Mutations in a minibinder against a PC4/YdbC family ssDNA-binding protein

The binder covers a surface made of a helix, the neighbouring strands and their lysine-bearing loops on a PC4/YdbC family ssDNA-binding protein from Microvirga sp. HBU67558. All structures and outcomes described here are computed predictions, with no experimental test behind them.

Target sequence: MQRETPETIIATIPKNGSEEIRVRLNEYRRDYYVDLRVFAAFKSDDPERQPTKKGVSVHIGKLDELMDALVQARAEAERQGLLKHSEEQDWRALA

Starting binder, 85 residues: GKTLEFIFPPDGRYYVIVEPLTEDEDIARKILAGFAYAILAYLFSDDDEDENMTADELREFIEEEYKKYVNKIDKIYDLSIEEIN

Folding the sequences together gives this model.
């Protein structure tokens, strides 16, 4: 019944072996939202991950505030050791 | 206009507004960053115990994650949670 307008996947962020976080641009009732949401694969051989309830949608008019807050949140998360260099960390850490 | 506004899980029925209650722009940005940190912690969490939070449980979850980012809670913000439907 409820047909959301087309979504645009902006980025995919690894989370764990079966889950990823997708950054999407969704349109709803003539407004745009940036959606940050966990997608999970239920079948081990199915490449199609499905959206889960674990996510948030931020109105596009608040994007600048969100970006600034995320930059600061990332810096603090790194200071507390929460992110563990989610990119190329394991070979770096051996050095 | 310095607020963050979310549609928040677990069931996507809550509209959440965070408004800093300070005129100090550096402190206001830190407050908003703390709540953005709470979103990141939620998204990267591996548990799914938060599937059916009430509004009171959601408030407690958000504020607990915020406290981890901001070492001290002074309640110089307004956290409004409204059920959308």
């Amino acid at each position: 019944m409820q047909r959301e307008t087309p979504e645009t996947i902006i980025a995919t962020i690894p989370k764990n072996g079966s889950e990823e976080i997708r950054v999407r641009l969704n349109e709803y009732r003539r407004d745009y939202y940036v959606d940050l949401r966990v997608f999970a694969a239920f079948k081990s051989d199915d490449p199609e991950r499905q959206p889960t309830k674990k996510g948030v949608s931020v109105h596009i008019g608040k994007l600048d505030e969100l970006m600034d807050a995320l930059v600061q949140a990332r810096a603090e998360a790194e200071r507390q050791g929460l992110l563990k260099h989610s990119e190329e960390q394991d070979w770096r850490a051996l050095a | 206009g310095k607020t963050l506004e979310f549609i928040f899980p677990p069931d996507g029925r809550y509209y959440v507004i965070v408004e800093p209650l300070t005129e100090d722009e550096d402190i206001a940005r830190k407050i908003l960053a703390g709540f953005a940190y709470a979103i990141l912690a939620y998204l990267f969490s591996d548990d799914d115990e938060d599937e059916n939070m009430t509004a009171d449980e959601l408030r407690e979850f958000i504020e607990e994650e915020y406290k981890k980012y901001v070492n001290k809670i002074d309640k110089i913000y307004d956290l409004s949670i409204e059920e959308i439907n």

In the starting model, the binder's first strand pairs with the target strand at S57. The binder's first helix lies across the target helix around A69 and L70, and ends near target K15 and K54. Its second helix reaches target A73 and E76. Every mutation is in the binder, and each mutant is compared with the parent sequence, meaning the best design up to that point. Mutations are carried forward only where stated.

Mutant 1. S45→Y makes the modelled interaction weaker. In the parent, S45 lies in the loop after the first helix, where its backbone hydrogen-bonds to target K15 and K54. The mutant cannot be placed reliably on the target, so its contacts are unknown. A bulky ring may disturb the loop shape that presents this backbone to the lysines.

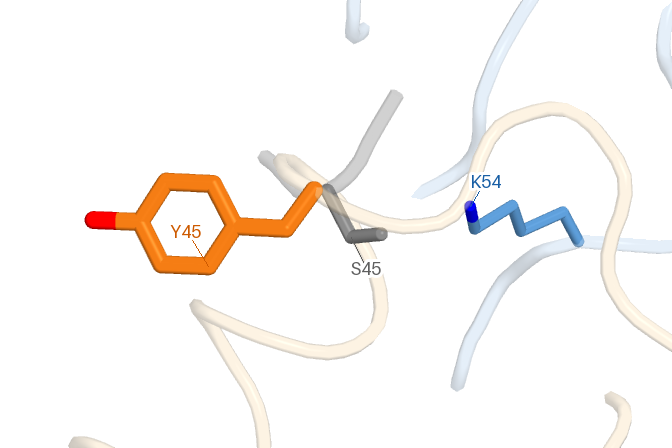
S45→Y near target K54, with the old side chain in gray, the new one in orange and target residues in blue. In every panel, a dashed line is a polar contact in that particular model; the text follows the consensus of the predictions, so the two can differ.

Mutant 2. With E5→Y and F8→L, the modelled interaction gets much weaker. Both positions are in the first strand, where E5 forms a salt bridge with target K62 and F8 rests against target V56. Tyrosine removes the charge and leucine offers less nonpolar surface. Either could be responsible, and the mutant's binding geometry is uncertain.

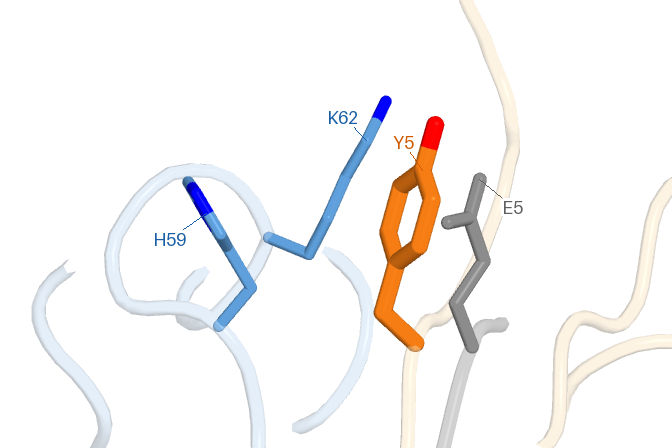
E5→Y beside target H59 and K62.

Mutant 3. E5→M and P10→K together weaken the modelled interaction greatly, leaving no dependable placement. Methionine cannot keep the salt bridge from E5 to target K62. The loop residue P10 only grazes target K53, but a lysine here would bring like charges together and loosen the backbone. The two effects cannot be separated.

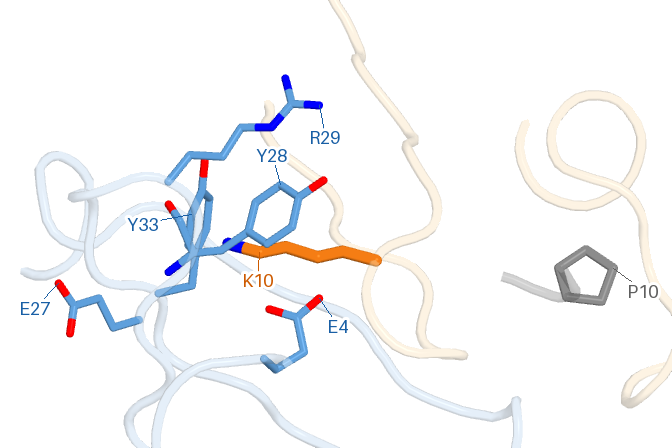
P10→K overlaid on the parent's pose, with target E27, Y28, R29 and Y33 among the residues drawn.

Mutant 4. L43→Y gives a much weaker modelled interaction. Near the end of the first helix, L43 nestles against target L36 and G55 while its backbone hydrogen-bonds to target K15. The model finds no settled arrangement for the mutant. Tyrosine is longer and carries a polar hydroxyl, and it probably fits poorly in this nonpolar space.

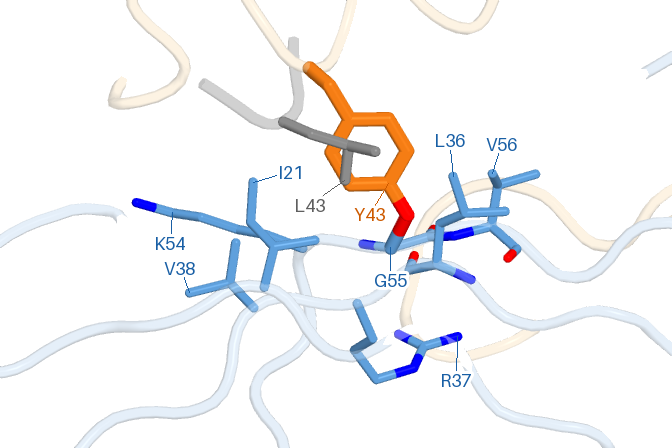
L43→Y among target I21, L36, V38, G55 and V56.

Mutant 5. A33→V with A36→E also makes the modelled interaction much weaker. These alanines of the first helix face the target helix, A33 at target A69 and Q72, and A36 at target A69 and L70. The mutant's position is uncertain, but valine could crowd the helices and glutamate could bury a charge between them.

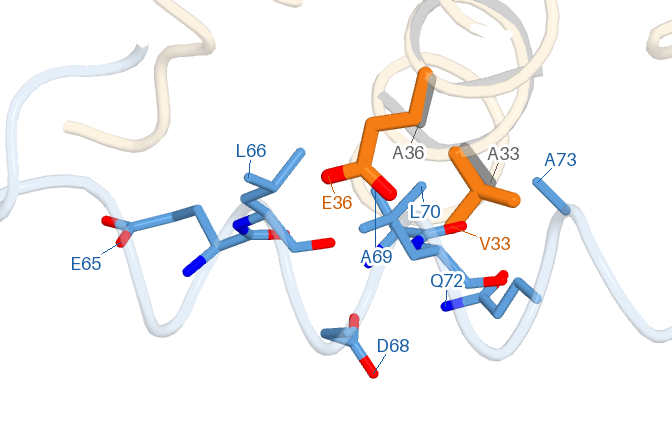
A33→V and A36→E overlaid on the parent's pose, beside target L66, A69, L70 and Q72.

Mutant 6. Y42→F leaves the modelled interaction essentially unchanged. Phenylalanine still lies against target K54 from the first helix, although the hydrogen bond from the binder backbone at this position to that lysine disappears. The ring appears sufficient without its hydroxyl. The parent sequence keeps Y42.

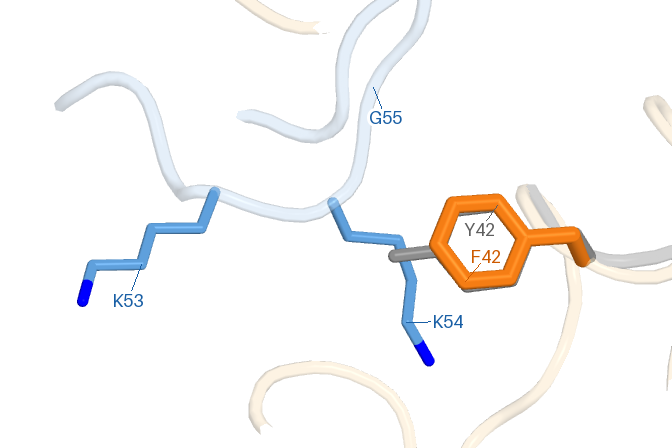
Y42→F next to target K53, K54 and G55.

Mutant 7. When A33→F is combined with A36→Y, the modelled interaction weakens sharply. Aromatic rings replace the methyl groups that meet target A69, L70 and Q72, and no trustworthy complex results. Together with mutant 5, this suggests that the helices approach too closely for larger side chains, though neither position is tested alone.

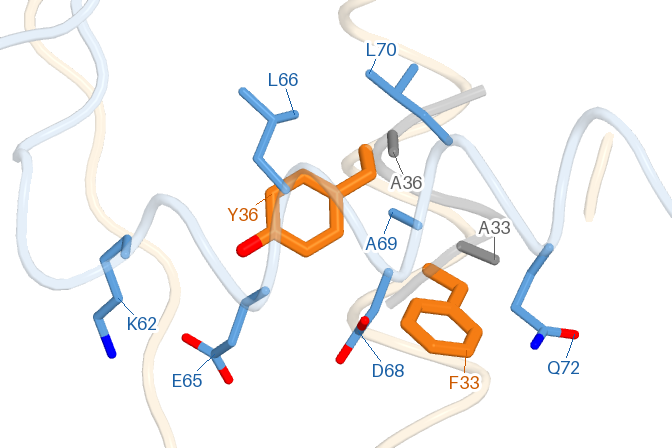
A33→F and A36→Y facing target E65, L66, A69, L70 and Q72.

Mutant 8. L4→V plus D11→A produces a far weaker modelled interaction. L4 reaches from the first strand to target E65 and L66, while the loop residue D11 only brushes target K53. Valine may be too short, and alanine removes an acid near a lysine. With the mutant's placement unresolved, either explanation remains possible.

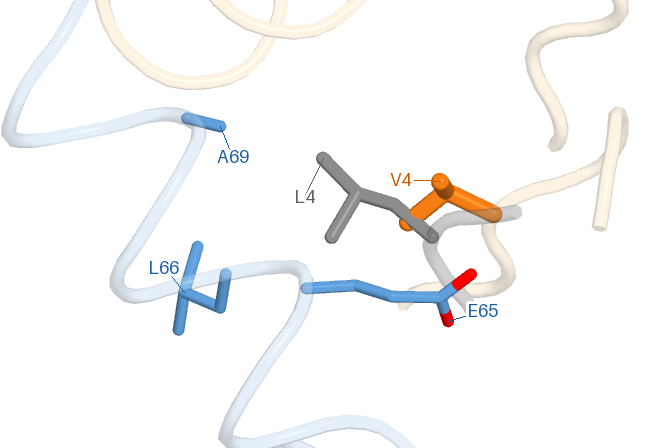
L4→V near target E65, L66 and A69.

Mutant 9. I7→T and D46→R make the modelled interaction weaker. I7 lies against target S57 and pairs with it backbone to backbone, and threonine would reduce its nonpolar surface. The loop residue D46 sits near the like-charged target E19, so arginine might seem favorable, but it would also be near target K15. The mutant has no reliable pose to distinguish these effects.

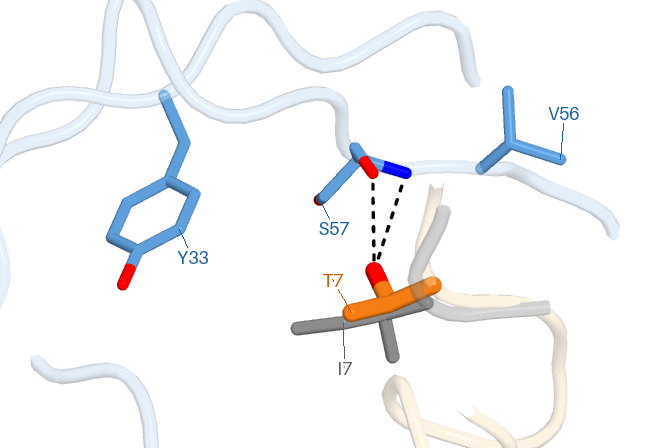
I7→T beside target Y33, V56 and S57.

Mutant 10. After A36→S and L40→T, the modelled interaction is weaker and the binder's position uncertain. Both parent residues touch target L70 from the first helix, and A36 also meets target A69. The replacements put hydroxyl groups against a nonpolar patch and shorten position 40, which suggests that small size alone is not enough here.

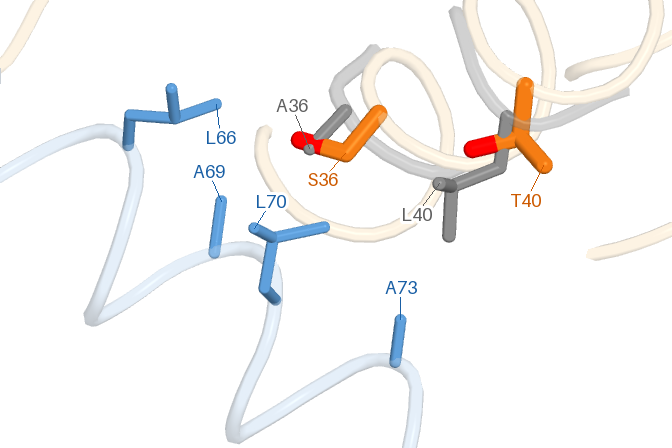
A36→S and L40→T opposite target L66, A69, L70 and A73.

Mutant 11. K30→Q with L43→Y weakens the modelled interaction greatly, again without a settled pose. K30, in the first helix, makes only glancing contact with target Q72, whereas L43 fits against target L36 and G55. Since L43→Y alone causes a large loss in mutant 4, it is the likely cause, and little can be learned about K30→Q.

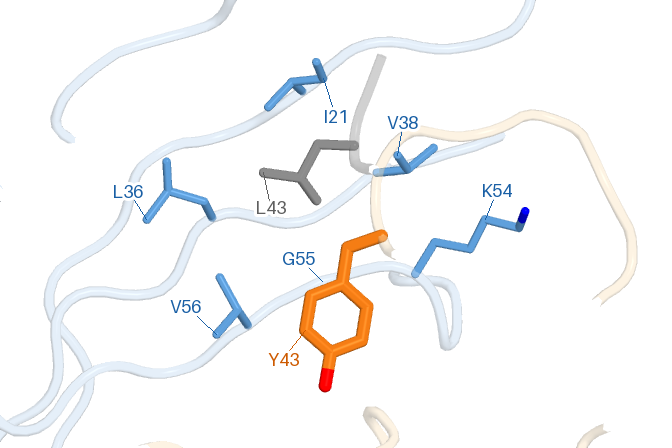
L43→Y surrounded by target I21, L36, V38 and V56.

Mutant 12. With T3→S and Y69→F, the modelled interaction gets stronger. S3, just before the first strand, keeps threonine's hydrogen bond to target K62. In the second helix, F69 gives up tyrosine's hydrogen bond to the backbone of target Q72 but still contacts target A73 and E76. It also reaches target A77, and its backbone hydrogen-bonds to target Q80. Elsewhere, binder R29 settles against target Q72 and binder D50 forms a salt bridge with target K54. The less polar ring may sit better on the target's alanines, although neither mutation is isolated. Both enter the parent sequence.

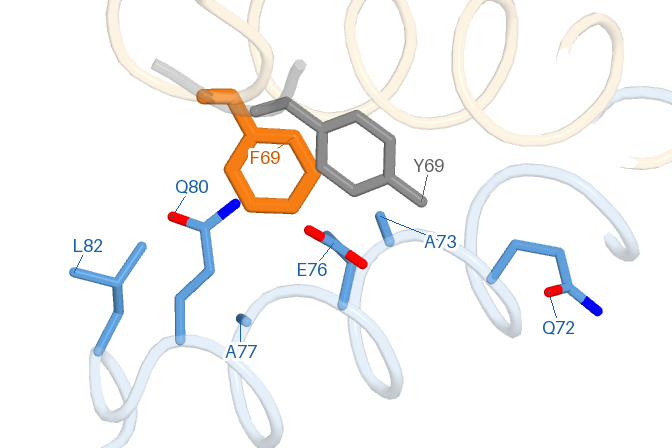
Y69→F along target Q72, A73, E76, A77 and Q80.

Mutant 13. D11→N and D46→V make the modelled interaction much weaker than in the new parent. D11 lightly touches target M1 and K53, and D46 lies near target E19. These sparse contacts do not explain the loss, and the mutant cannot be positioned with confidence. Removing the like charge beside target E19 again brings no net benefit, though again in a double mutant.

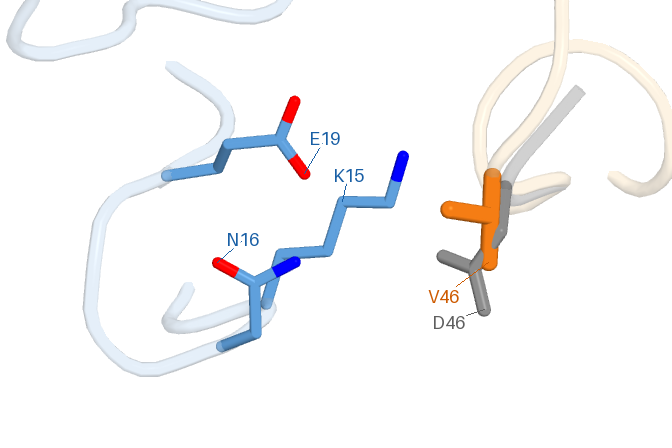
D46→V near target K15, N16 and E19.

Mutant 14. E5→W together with F44→S yields a much weaker modelled interaction. In this parent, E5 leans on target K62 without a salt bridge, and F44, at the end of the first helix, covers target I13, K15 and I21. The new contacts are unknown, but serine would leave the isoleucines largely uncovered, and tryptophan would replace an acid beside a lysine.

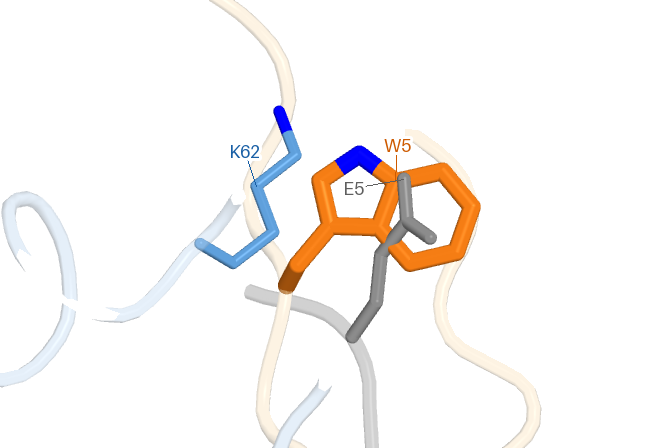
E5→W overlaid on the parent's pose, next to target K62.

Mutant 15. The pair P9→R and F44→K weakens the modelled interaction markedly and leaves the pose undefined. P9, at the end of the first strand, skims target R37, K53, G55 and V56, so arginine would probably meet repulsion. Lysine at position 44 would trade the ring against target I13 and I21 for a charge near target K15. Either change could account for the result.

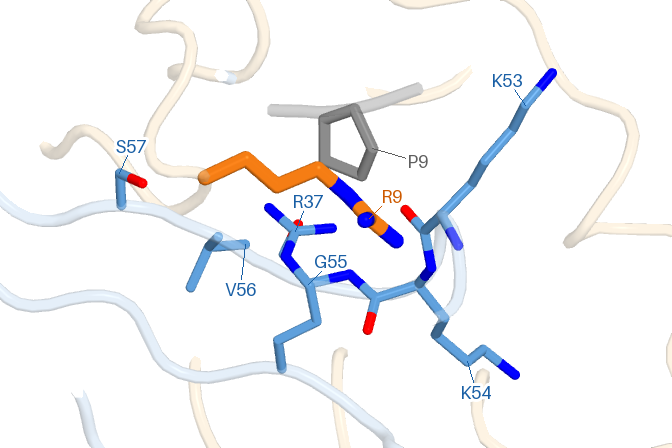
P9→R overlaid on the parent's pose, near target R37, K53, G55 and V56.

Mutant 16. L4→R alone makes the modelled interaction much weaker. L4 lies against target E65 and L66, and although arginine could in principle pair with the glutamate, no credible complex emerges. The position seems to need leucine's nonpolar bulk, which would also be consistent with mutant 8.

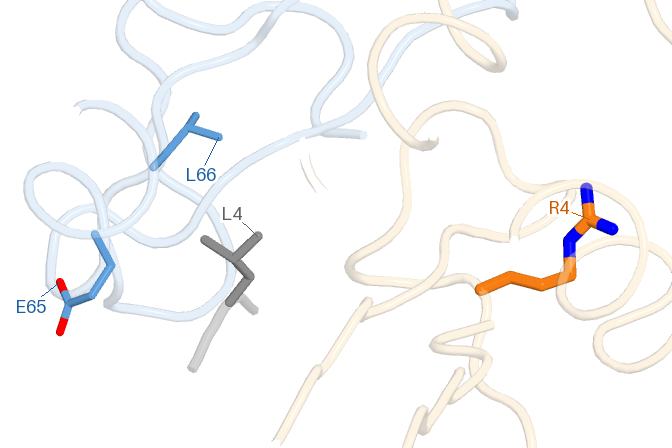
L4→R overlaid on the parent's pose, beside target E65 and L66.

Mutant 17. With S3→G, the modelled interaction gets weaker. The hydrogen bond to target K62 is gone, and glycine only grazes target E65. Binder R29 loses its salt bridge with target D68, while like charges approach elsewhere: binder K30 nears target R79, and binder D48 nears target E19. A more flexible lead-in to the strand may allow the binder to shift, so the lost hydrogen bond need not be the cause.

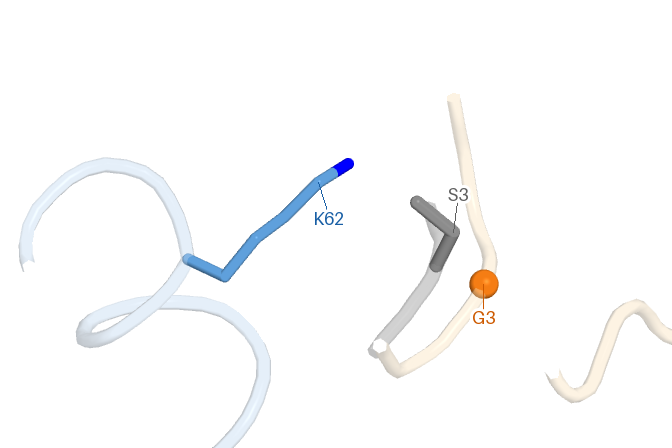
S3→G near target K62.

Mutant 18. P9→E makes the modelled interaction much stronger. Where proline only skims target R37, K53, G55 and V56, glutamate forms a salt bridge with target R37. Binder E5 also regains its salt bridge with target K62, while binder R29 loses its bridge with target D68. An acid probably suits this basic patch, and replacing proline also supplies a backbone NH that could help strand pairing. E9 joins the parent sequence.

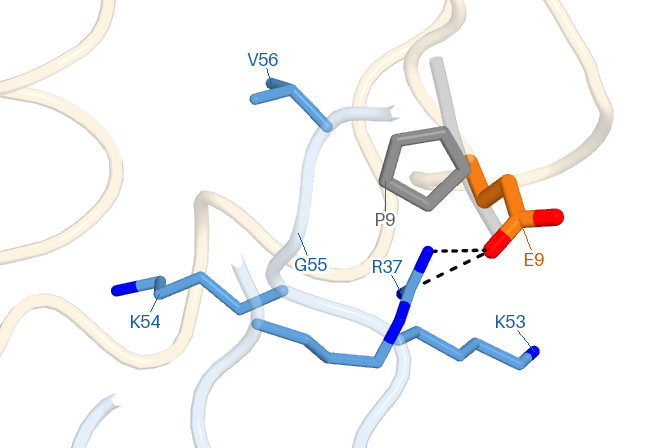
P9→E among target R37, K53, K54, G55 and V56.

Mutant 19. P10→S and I62→L give a stronger modelled interaction. Like proline, S10 hardly meets target K53, and binder position 62, in the second helix, has no consistent target contact with either residue. Binder F6 gains contact with target V56, and binder D11 forms a salt bridge with target K53. Meanwhile, binder S3 loses its hydrogen bond to target K62, and binder Y42 draws away from target G55 and V56. The benefit looks indirect, perhaps a freer loop bringing D11 to the lysine, and cannot be assigned to either mutation. Both are kept.

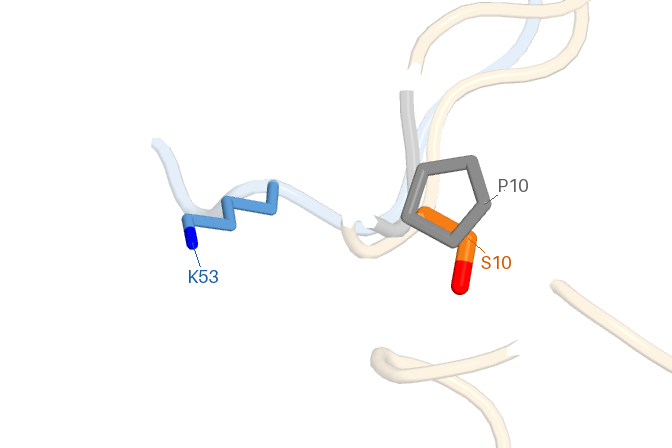
P10→S beside target K53.

The best design overall is mutant 19, which carries T3→S, P9→E, P10→S, I62→L and Y69→F. Its modelled interaction is much stronger than that of the starting binder, and its interface is predicted with confidence.

Final binder: GKSLEFIFESDGRYYVIVEPLTEDEDIARKILAGFAYAILAYLFSDDDEDENMTADELREFLEEEYKKFVNKIDKIYDLSIEEIN

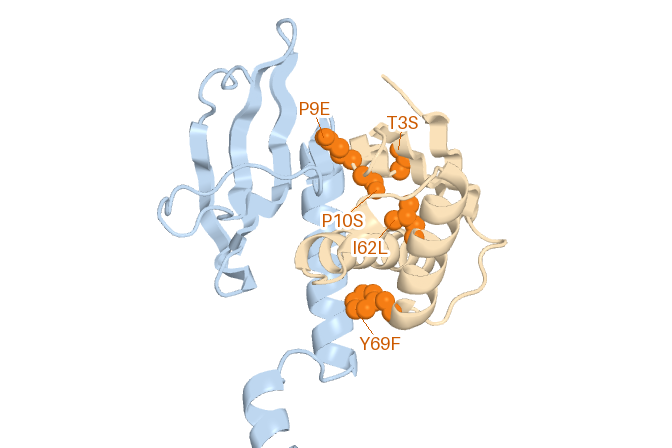
The whole final complex, with the target in pale blue, the binder in pale orange and side chains that differ from the start as orange spheres.

On this target, the predictions favor a paired strand with acidic side chains facing the basic residues around it. In the final model, binder I7 and E9 pair through their backbones with target S57 and G55. Binder E5, E9, D11 and D50 form salt bridges with target K62, R37, K53 and K54, respectively, and glutamate at position 9 is the clearest single predicted gain.

The predictions also favor closely fitting nonpolar side chains. Binder L4 meets target L66 and A69, binder F6, F8 and I39 gather on target V56, binder L43 sits against target L36, and binder F44 covers target I13 and I21. Along the target helix, the favored pattern is alanine at binder positions 33 and 36, leucine at 40 and phenylalanine at 69. Position 42 accepts tyrosine or phenylalanine, and the backbone from there to position 47 supplies hydrogen bonds to target K15 and K54.

Single mutants argue against glycine at binder position 3, arginine at 4, and tyrosine at 43 or 45. With less certainty, double mutants argue against enlarging the alanines at 33 and 36, putting polar groups at 36, 40 or 44, removing the acids at 5, 11 or 46, and adding positive charge near target R37 and K53.